# Side-chain replacements in an antibody Fv against a DUF4873 domain-containing protein

The target is a DUF4873 domain-containing protein: MEDDGYDGPAVVIVGEERFATRARLLGQFQPLDGRYRWYGRLAADEALTRLVGDRGAAVILRTEEGFAEGRIGEPDLWNRYRIEGESAPPFHVPFGVEDVEPADDH

The starting Fv, numbered sequentially along each chain, is: VH: QVQLVQSGAEVKKPGSSVKVSCKASGYTFTSSNIHWVRQAPGQGLEWIGVIFPKRGKIAYNQKFKGRATITADKSTSTAYMELSSLRSEDTAVYYCARAYWDPEEAYEVLDVWGQGTLVTVSS VL: QIQLTQSPSSLSASVGDRVTITCSASSSIIYLYWYQQKPGKAPKAWIYKNSNLASGVPSRFSGSGSGTDYTLTISSLQPEDFATYYCQQEYNYQWTFGGGTKVEIK

All structures and effects on binding described here are predicted by computation, and none has been measured.

## VL S28D + N92F

In the starting design, VL Ser28 lies at the fringe of target Glu16, while VL Asn92 hydrogen-bonds to the backbone of target Gly15 and rests against Ile60. Replacing them with aspartate and phenylalanine is computed to be unfavorable, so the start remains the parent sequence. No reliable pose emerges. Charge repulsion near Glu16 or the loss of the amide's hydrogen bond could be responsible.

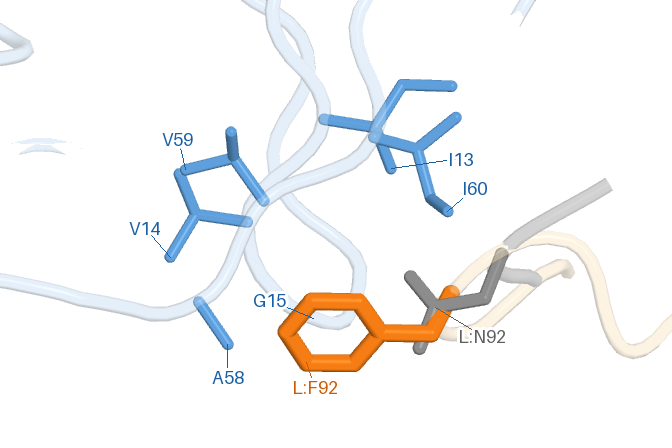
VL N92F near target Gly15 and Ile60, with the old side chain gray, the new one orange and target residues blue. Only one of the repeated predictions is pictured each time, with dashes for its possible hydrogen bonds; the text counts only contacts that most of the models share.

## VH W101F + VL Y91R

VH Trp101, in CDR-H3, lies against target Val11, Arg62, Thr63 and Glu64, and VL Tyr91 covers target Gly15 and Glu16. With phenylalanine and arginine in their places, the variant ranks lower and is set aside. Its geometry is uncertain. Both replacements remove aromatic surface, and their effects cannot be separated here.

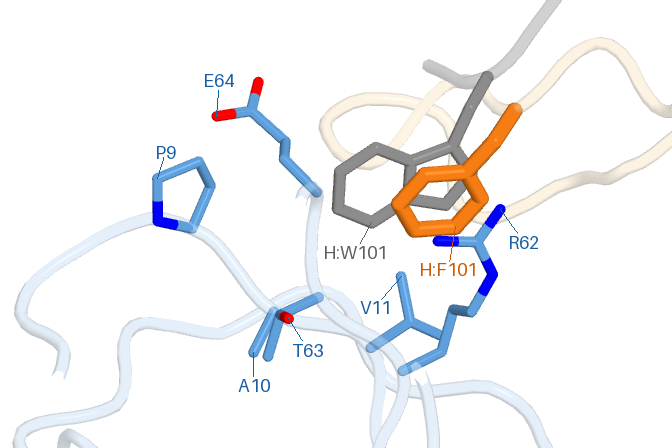
VH W101F beside target Val11, Arg62, Thr63 and Glu64.

## VH W101P + E108Y

The same tryptophan becomes proline, and VH Glu108, which forms a salt bridge with target Arg62, becomes tyrosine. The predicted effect is strongly negative, and neither replacement is kept. The complex cannot be modelled with confidence, plausibly because Arg62 loses both an aromatic neighbor and a countercharge. Proline may also distort the loop.

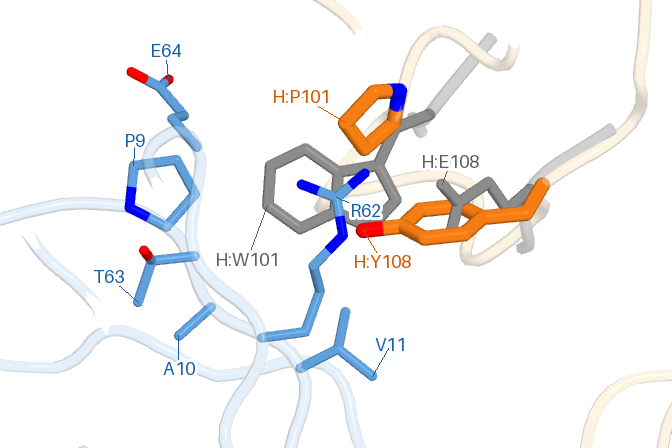
VH W101P + E108Y superimposed on the parent's pose, near target Val11 and Arg62.

## VH W101I + VL I29K

Isoleucine replaces the VH Trp101 ring over target Val11 and Arg62, and lysine replaces VL Ile29, which only grazes target Glu16. The calculation heavily disfavors this pair, leaving the parent sequence unchanged. There is no dependable structure to inspect. A branched aliphatic group may be a poor substitute for a flat ring, although the lysine could also disturb CDR-L1.

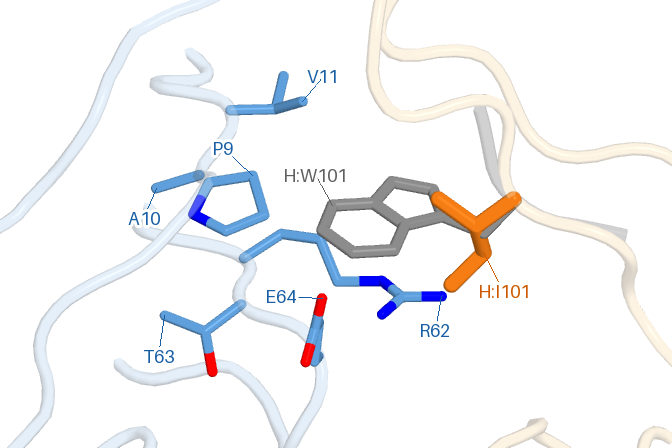
VH W101I among target Pro9, Val11, Arg62 and Glu64.

## VH K54T + R55G

In CDR-H2, VH Lys54 has marginal contact with target Glu65 and His92, while VH Arg55 hydrogen-bonds to the backbone of target Pro89 and touches Glu98. Exchanging them for threonine and glycine leaves the ranking about the same, and the variant is not adopted.

Thr54 settles against Glu65 and His92, bonding to the latter through its own backbone, whereas Gly55 makes little contact. VH Phe52 gains contact with target Glu65, and VL Tyr93 with target Arg62. These gains may offset the loss of the arginine.

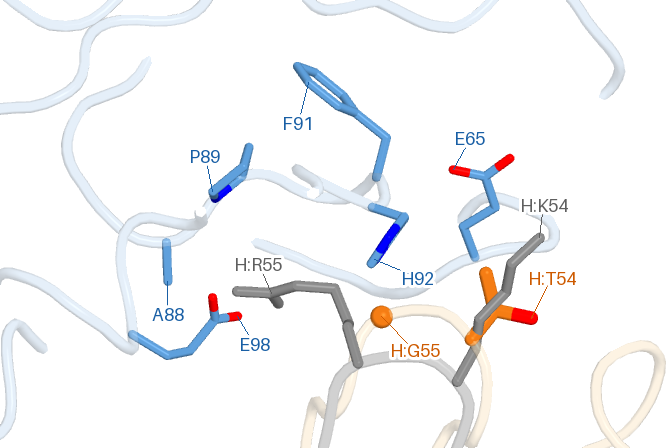
VH K54T + R55G with target Glu65, Pro89, His92 and Glu98.

## VL E90Q

VL Glu90, in CDR-L3, forms a salt bridge with target Arg18, and glutamine preserves its size while removing its charge. This single replacement is predicted to diminish binding sharply and is dropped. No reliable pose is found. Because the shape hardly changes, the likely cause is the loss of the ion pair.

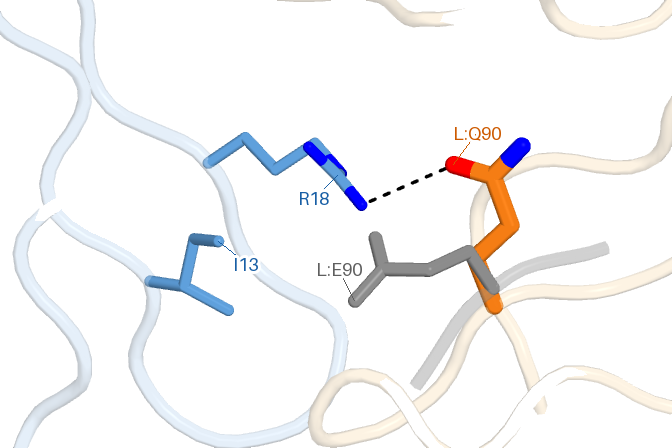
VL E90Q next to target Ile13 and Arg18.

## VL E90D

Aspartate shortens the same partner of target Arg18 by one methylene group and retains its charge. The predicted effect is neutral, and the parent sequence keeps glutamate.

The salt bridge survives. VL Tyr91 loses contact with target Glu16 and VL Asn92 its bond to target Gly15, while VH gains contacts with target Arg18, Glu65 and Gly66. Set beside the glutamine variant, this suggests that charge matters more than length at VL position 90.

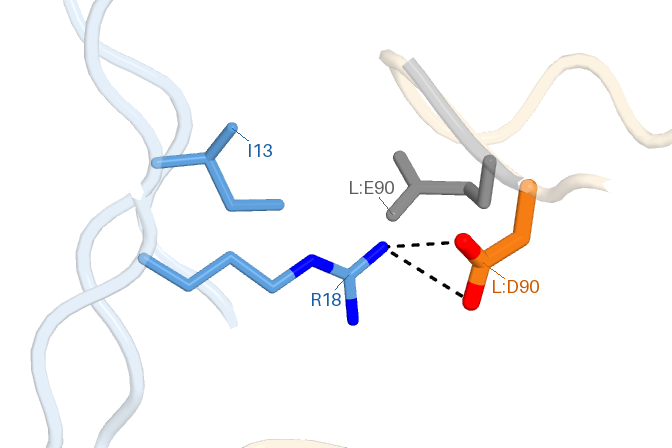
VL E90D next to target Ile13 and Arg18.

## VL S28E + Y91A

Glutamate replaces VL Ser28 at the edge of target Glu16, and alanine removes the VL Tyr91 ring from target Gly15 and Glu16. The variant is disfavored by the calculation and is not retained. Its pose is unresolved. It shares an acid at position 28 with one earlier unfavorable variant and the loss of Tyr91 with another, so either could be the cause.

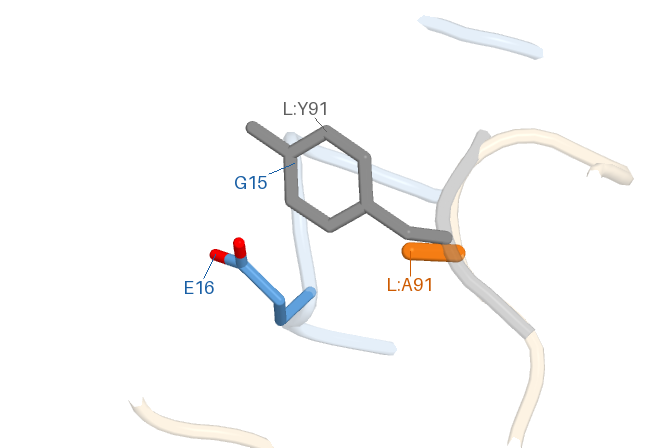
VL Y91A beside target Gly15 and Glu16.

## VH R55S + W101F

VH Arg55, which reaches target Pro89 and Glu98, becomes serine, and VH Trp101, over target Val11 and Arg62 through Glu64, becomes phenylalanine. The combination is computed to be favorable and becomes the parent sequence.

Ser55 hydrogen-bonds to the backbone of target Glu65, and Phe101 retains Val11, Arg62 and Glu64. VH Phe52 and Lys54 now meet Glu65, and the Lys54 backbone bonds to target His92, although VL Asn92 loses its bond to Gly15. A short polar residue may let CDR-H2 sit closer, but neither replacement is tested alone. Phenylalanine appears at least tolerable, which casts suspicion on VL Y91R in the earlier pairing.

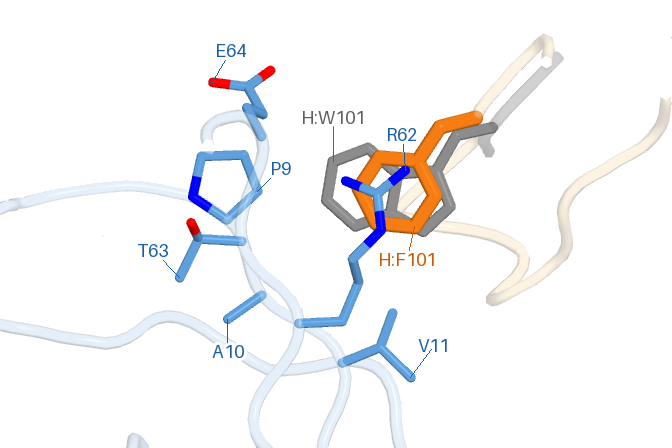
VH W101F with target Val11, Arg62 and Glu64.

## VL I30S

VL Ile30, in CDR-L1, presses its hydrocarbon side chain against target Glu16 and Glu17. Serine here is predicted to boost binding and is carried forward. Ser30 hydrogen-bonds to the Glu16 backbone, and elsewhere VH Lys57 gains a bond to the backbone of target Phe67. A small hydroxyl side chain probably suits this acidic stretch better than a nonpolar one, which offers no hydrogen bond in return for the water it displaces.

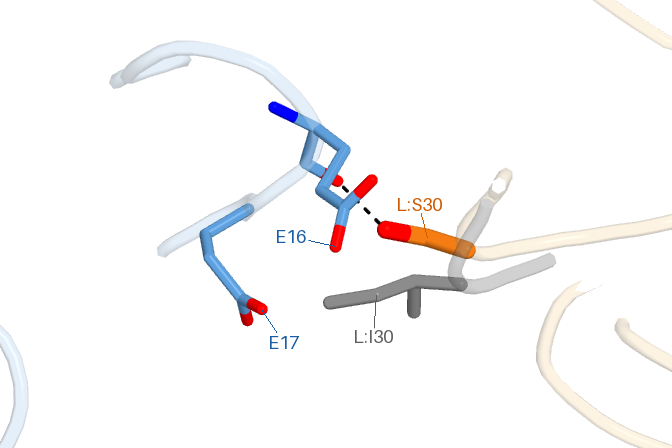
VL I30S beside target Glu16 and Glu17.

## VH K57V + A106E

Valine replaces VH Lys57, which lies along target Phe67 and bonds to its backbone, and glutamate replaces VH Ala106, which touches target Val11. The variant ranks much lower and is discarded.

In a shifted pose, Val57 still meets Phe67 but lacks the hydrogen bond. Glu106 lies against target Arg18, Phe19 and Ala20 and bonds to the Ala20 backbone. These contacts apparently fail to compensate for the lost bond, for a charged group in a small nonpolar site, or for both.

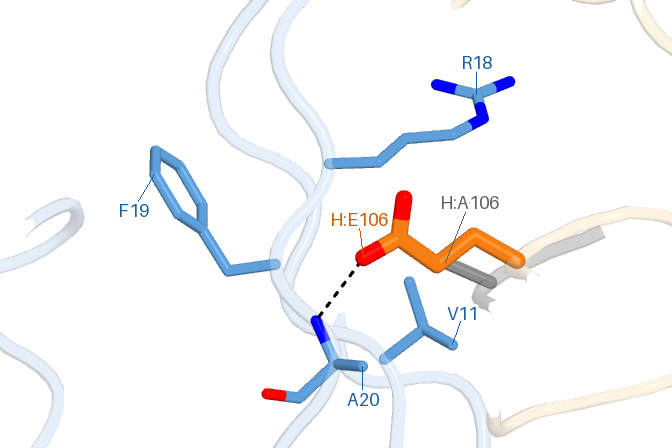
VH A106E among target Val11, Arg18, Phe19 and Ala20.

## VH E108Q

Glutamine neutralizes VH Glu108, the salt-bridge partner of target Arg62. The replacement is computed to be highly unfavorable, so glutamate stays. The variant yields no trustworthy complex. As at VL position 90, an amide of similar size seems unable to stand in for a carboxylate facing arginine.

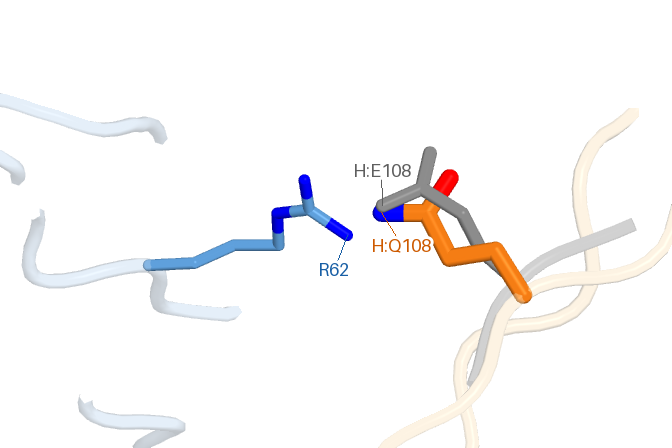
VH E108Q and target Arg62.

## VH E104D

VH Glu104, which only brushes target Ala20, is shortened to aspartate. The calculation shows no clear preference, and the parent sequence stands. Although the pose shifts, Asp104 remains just as peripheral, which probably explains the indifference.

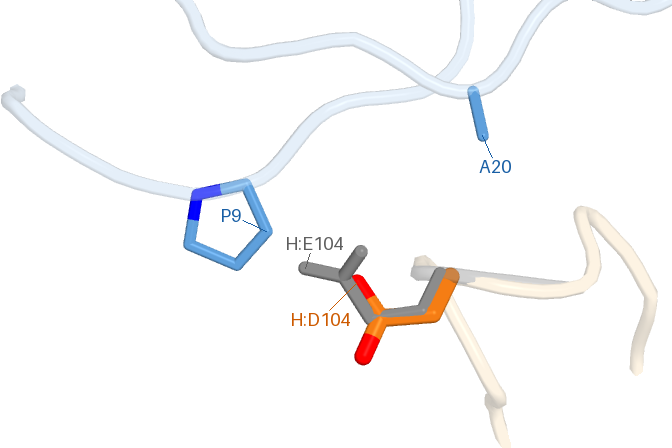
VH E104D near target Pro9 and Ala20.

## VH E108S + VL S28R

Serine replaces VH Glu108 opposite target Arg62, and arginine replaces VL Ser28, which in the current parent hydrogen-bonds to target Glu16. The predicted effect is negative, and the pair is not kept.

The pose moves, with Ser108 hydrogen-bonding to Arg62, Arg28 forming a salt bridge with Glu16, and VH Phe101 reaching target Thr63. The new ion pair seems not to repay the loss of the one at Arg62, though its own contribution is not isolated.

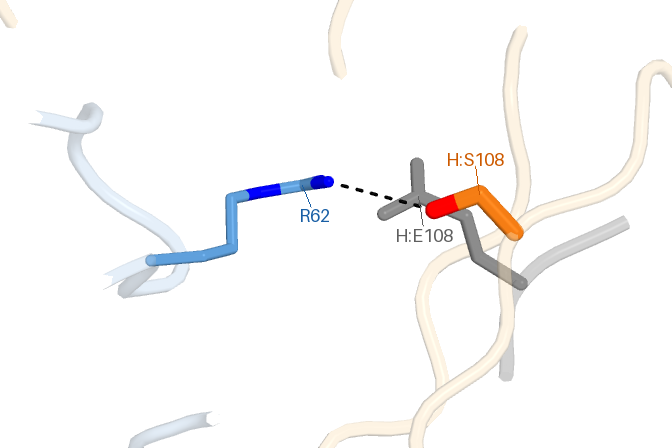
VH E108S and target Arg62.

## VH E104Y

Tyrosine puts a large ring in place of VH Glu104, at the margin of target Ala20. The variant ranks about level with the parent sequence, which is retained. Tyr104 rests on target Pro9 in a shifted pose, yet the added contact brings no evident advantage. The position appears to demand neither a particular size nor a charge.

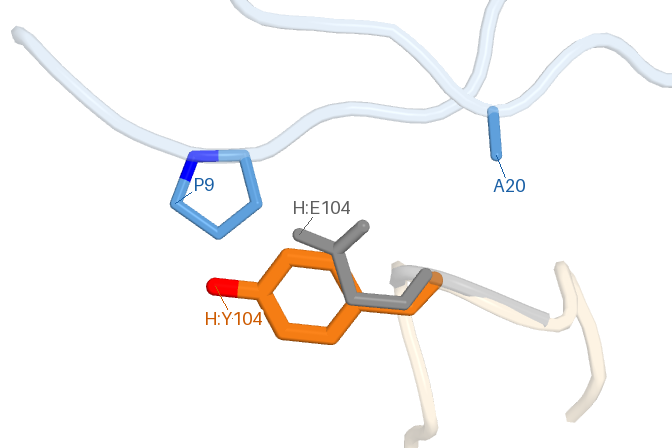
VH E104Y near target Pro9 and Ala20.

## VH F101L + VL S30I

Leucine replaces VH Phe101 against target Val11, Arg62 and Glu64, while VL Ser30, bonded to the backbone of target Glu16, reverts to isoleucine. Together they are predicted to diminish binding greatly, and both are rejected. No pose can be assigned with confidence. The reversion undoes a favorable replacement, and leucine may add to the cost by removing an aromatic face beside Arg62.

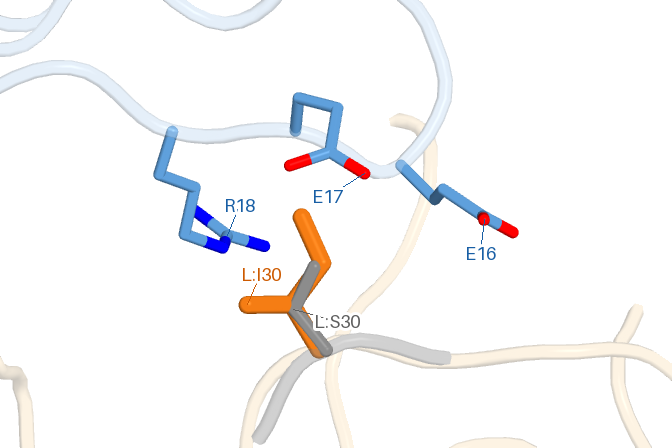
VL S30I superimposed on the parent's pose, near target Glu16, Glu17 and Arg18.

## VH N33S + F101W

VH Asn33, in CDR-H1, scarcely reaches target Arg62 and becomes serine, while VH Phe101, on target Val11, Arg62 and Glu64, returns to tryptophan. The calculation favors this variant, and both replacements enter the parent sequence.

The pose shifts, and Trp101 spans target Pro9, Ala10, Val11, Arg62, Thr63 and Glu64. Ser33 stays marginal, VH Ser55 gains contact with target Phe91, and the VL Ile29 backbone bonds to target Glu16. The larger ring may bridge the two strands more fully, perhaps with room made by the smaller serine, but the credit cannot be divided.

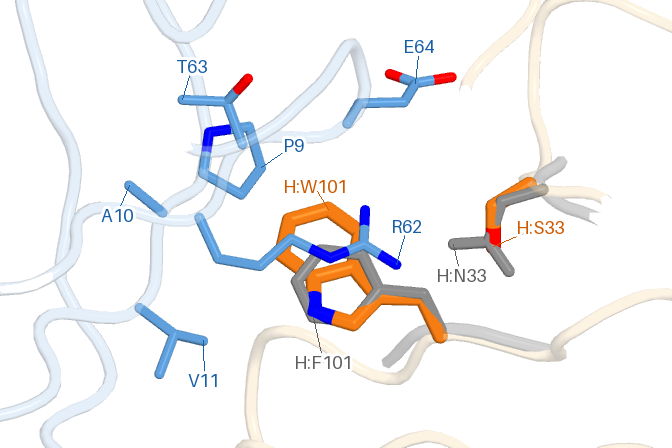
VH N33S + F101W with target Pro9 through Val11 and Arg62 through Glu64.

## What the target asks of a binder

This last variant is the best overall and ranks far higher than the start, from which it differs by VH N33S + R55S and VL I30S. Its interface is predicted with confidence.

The final sequence is: VH: QVQLVQSGAEVKKPGSSVKVSCKASGYTFTSSSIHWVRQAPGQGLEWIGVIFPKSGKIAYNQKFKGRATITADKSTSTAYMELSSLRSEDTAVYYCARAYWDPEEAYEVLDVWGQGTLVTVSS VL: QIQLTQSPSSLSASVGDRVTITCSASSSISYLYWYQQKPGKAPKAWIYKNSNLASGVPSRFSGSGSGTDYTLTISSLQPEDFATYYCQQEYNYQWTFGGGTKVEIK

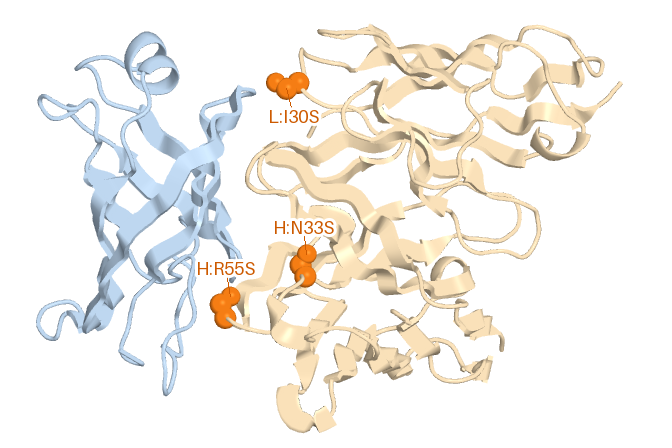
The final complex, with the target pale blue, the binder pale orange and the side chains of VH N33S + R55S and VL I30S as orange spheres.

The predictions favor a carboxylate opposite each of two target arginines: VH Glu108 for Arg62, and glutamate or aspartate at VL position 90 for Arg18. They also favor an aromatic ring at VH position 101, across the strands carrying target Val11 and Arg62. Tryptophan occupies that site in the best design, and phenylalanine also appears in favorable variants.

Around this core, small hydrogen-bonding side chains seem to suit the target's acidic loops. The clearest case is VL Ser30 at the Glu16 backbone, with VH Ser55 at the Glu65 backbone supported only as part of a pair. The best design also keeps VH Phe52, VH Lys57 and VL Tyr93 around target Phe67, VL Tyr91 on target Gly15 and Glu16, and the small VH Ala106 on target Val11. VH position 104 tolerates quite different residues.

The predictions argue most directly against neutralizing either salt bridge or placing isoleucine at VL position 30. On the weaker evidence of paired replacements, they also disfavor a nonaromatic residue at VH position 101, an acid at VL position 28 beside target Glu16, and removal of the VL Tyr91 ring.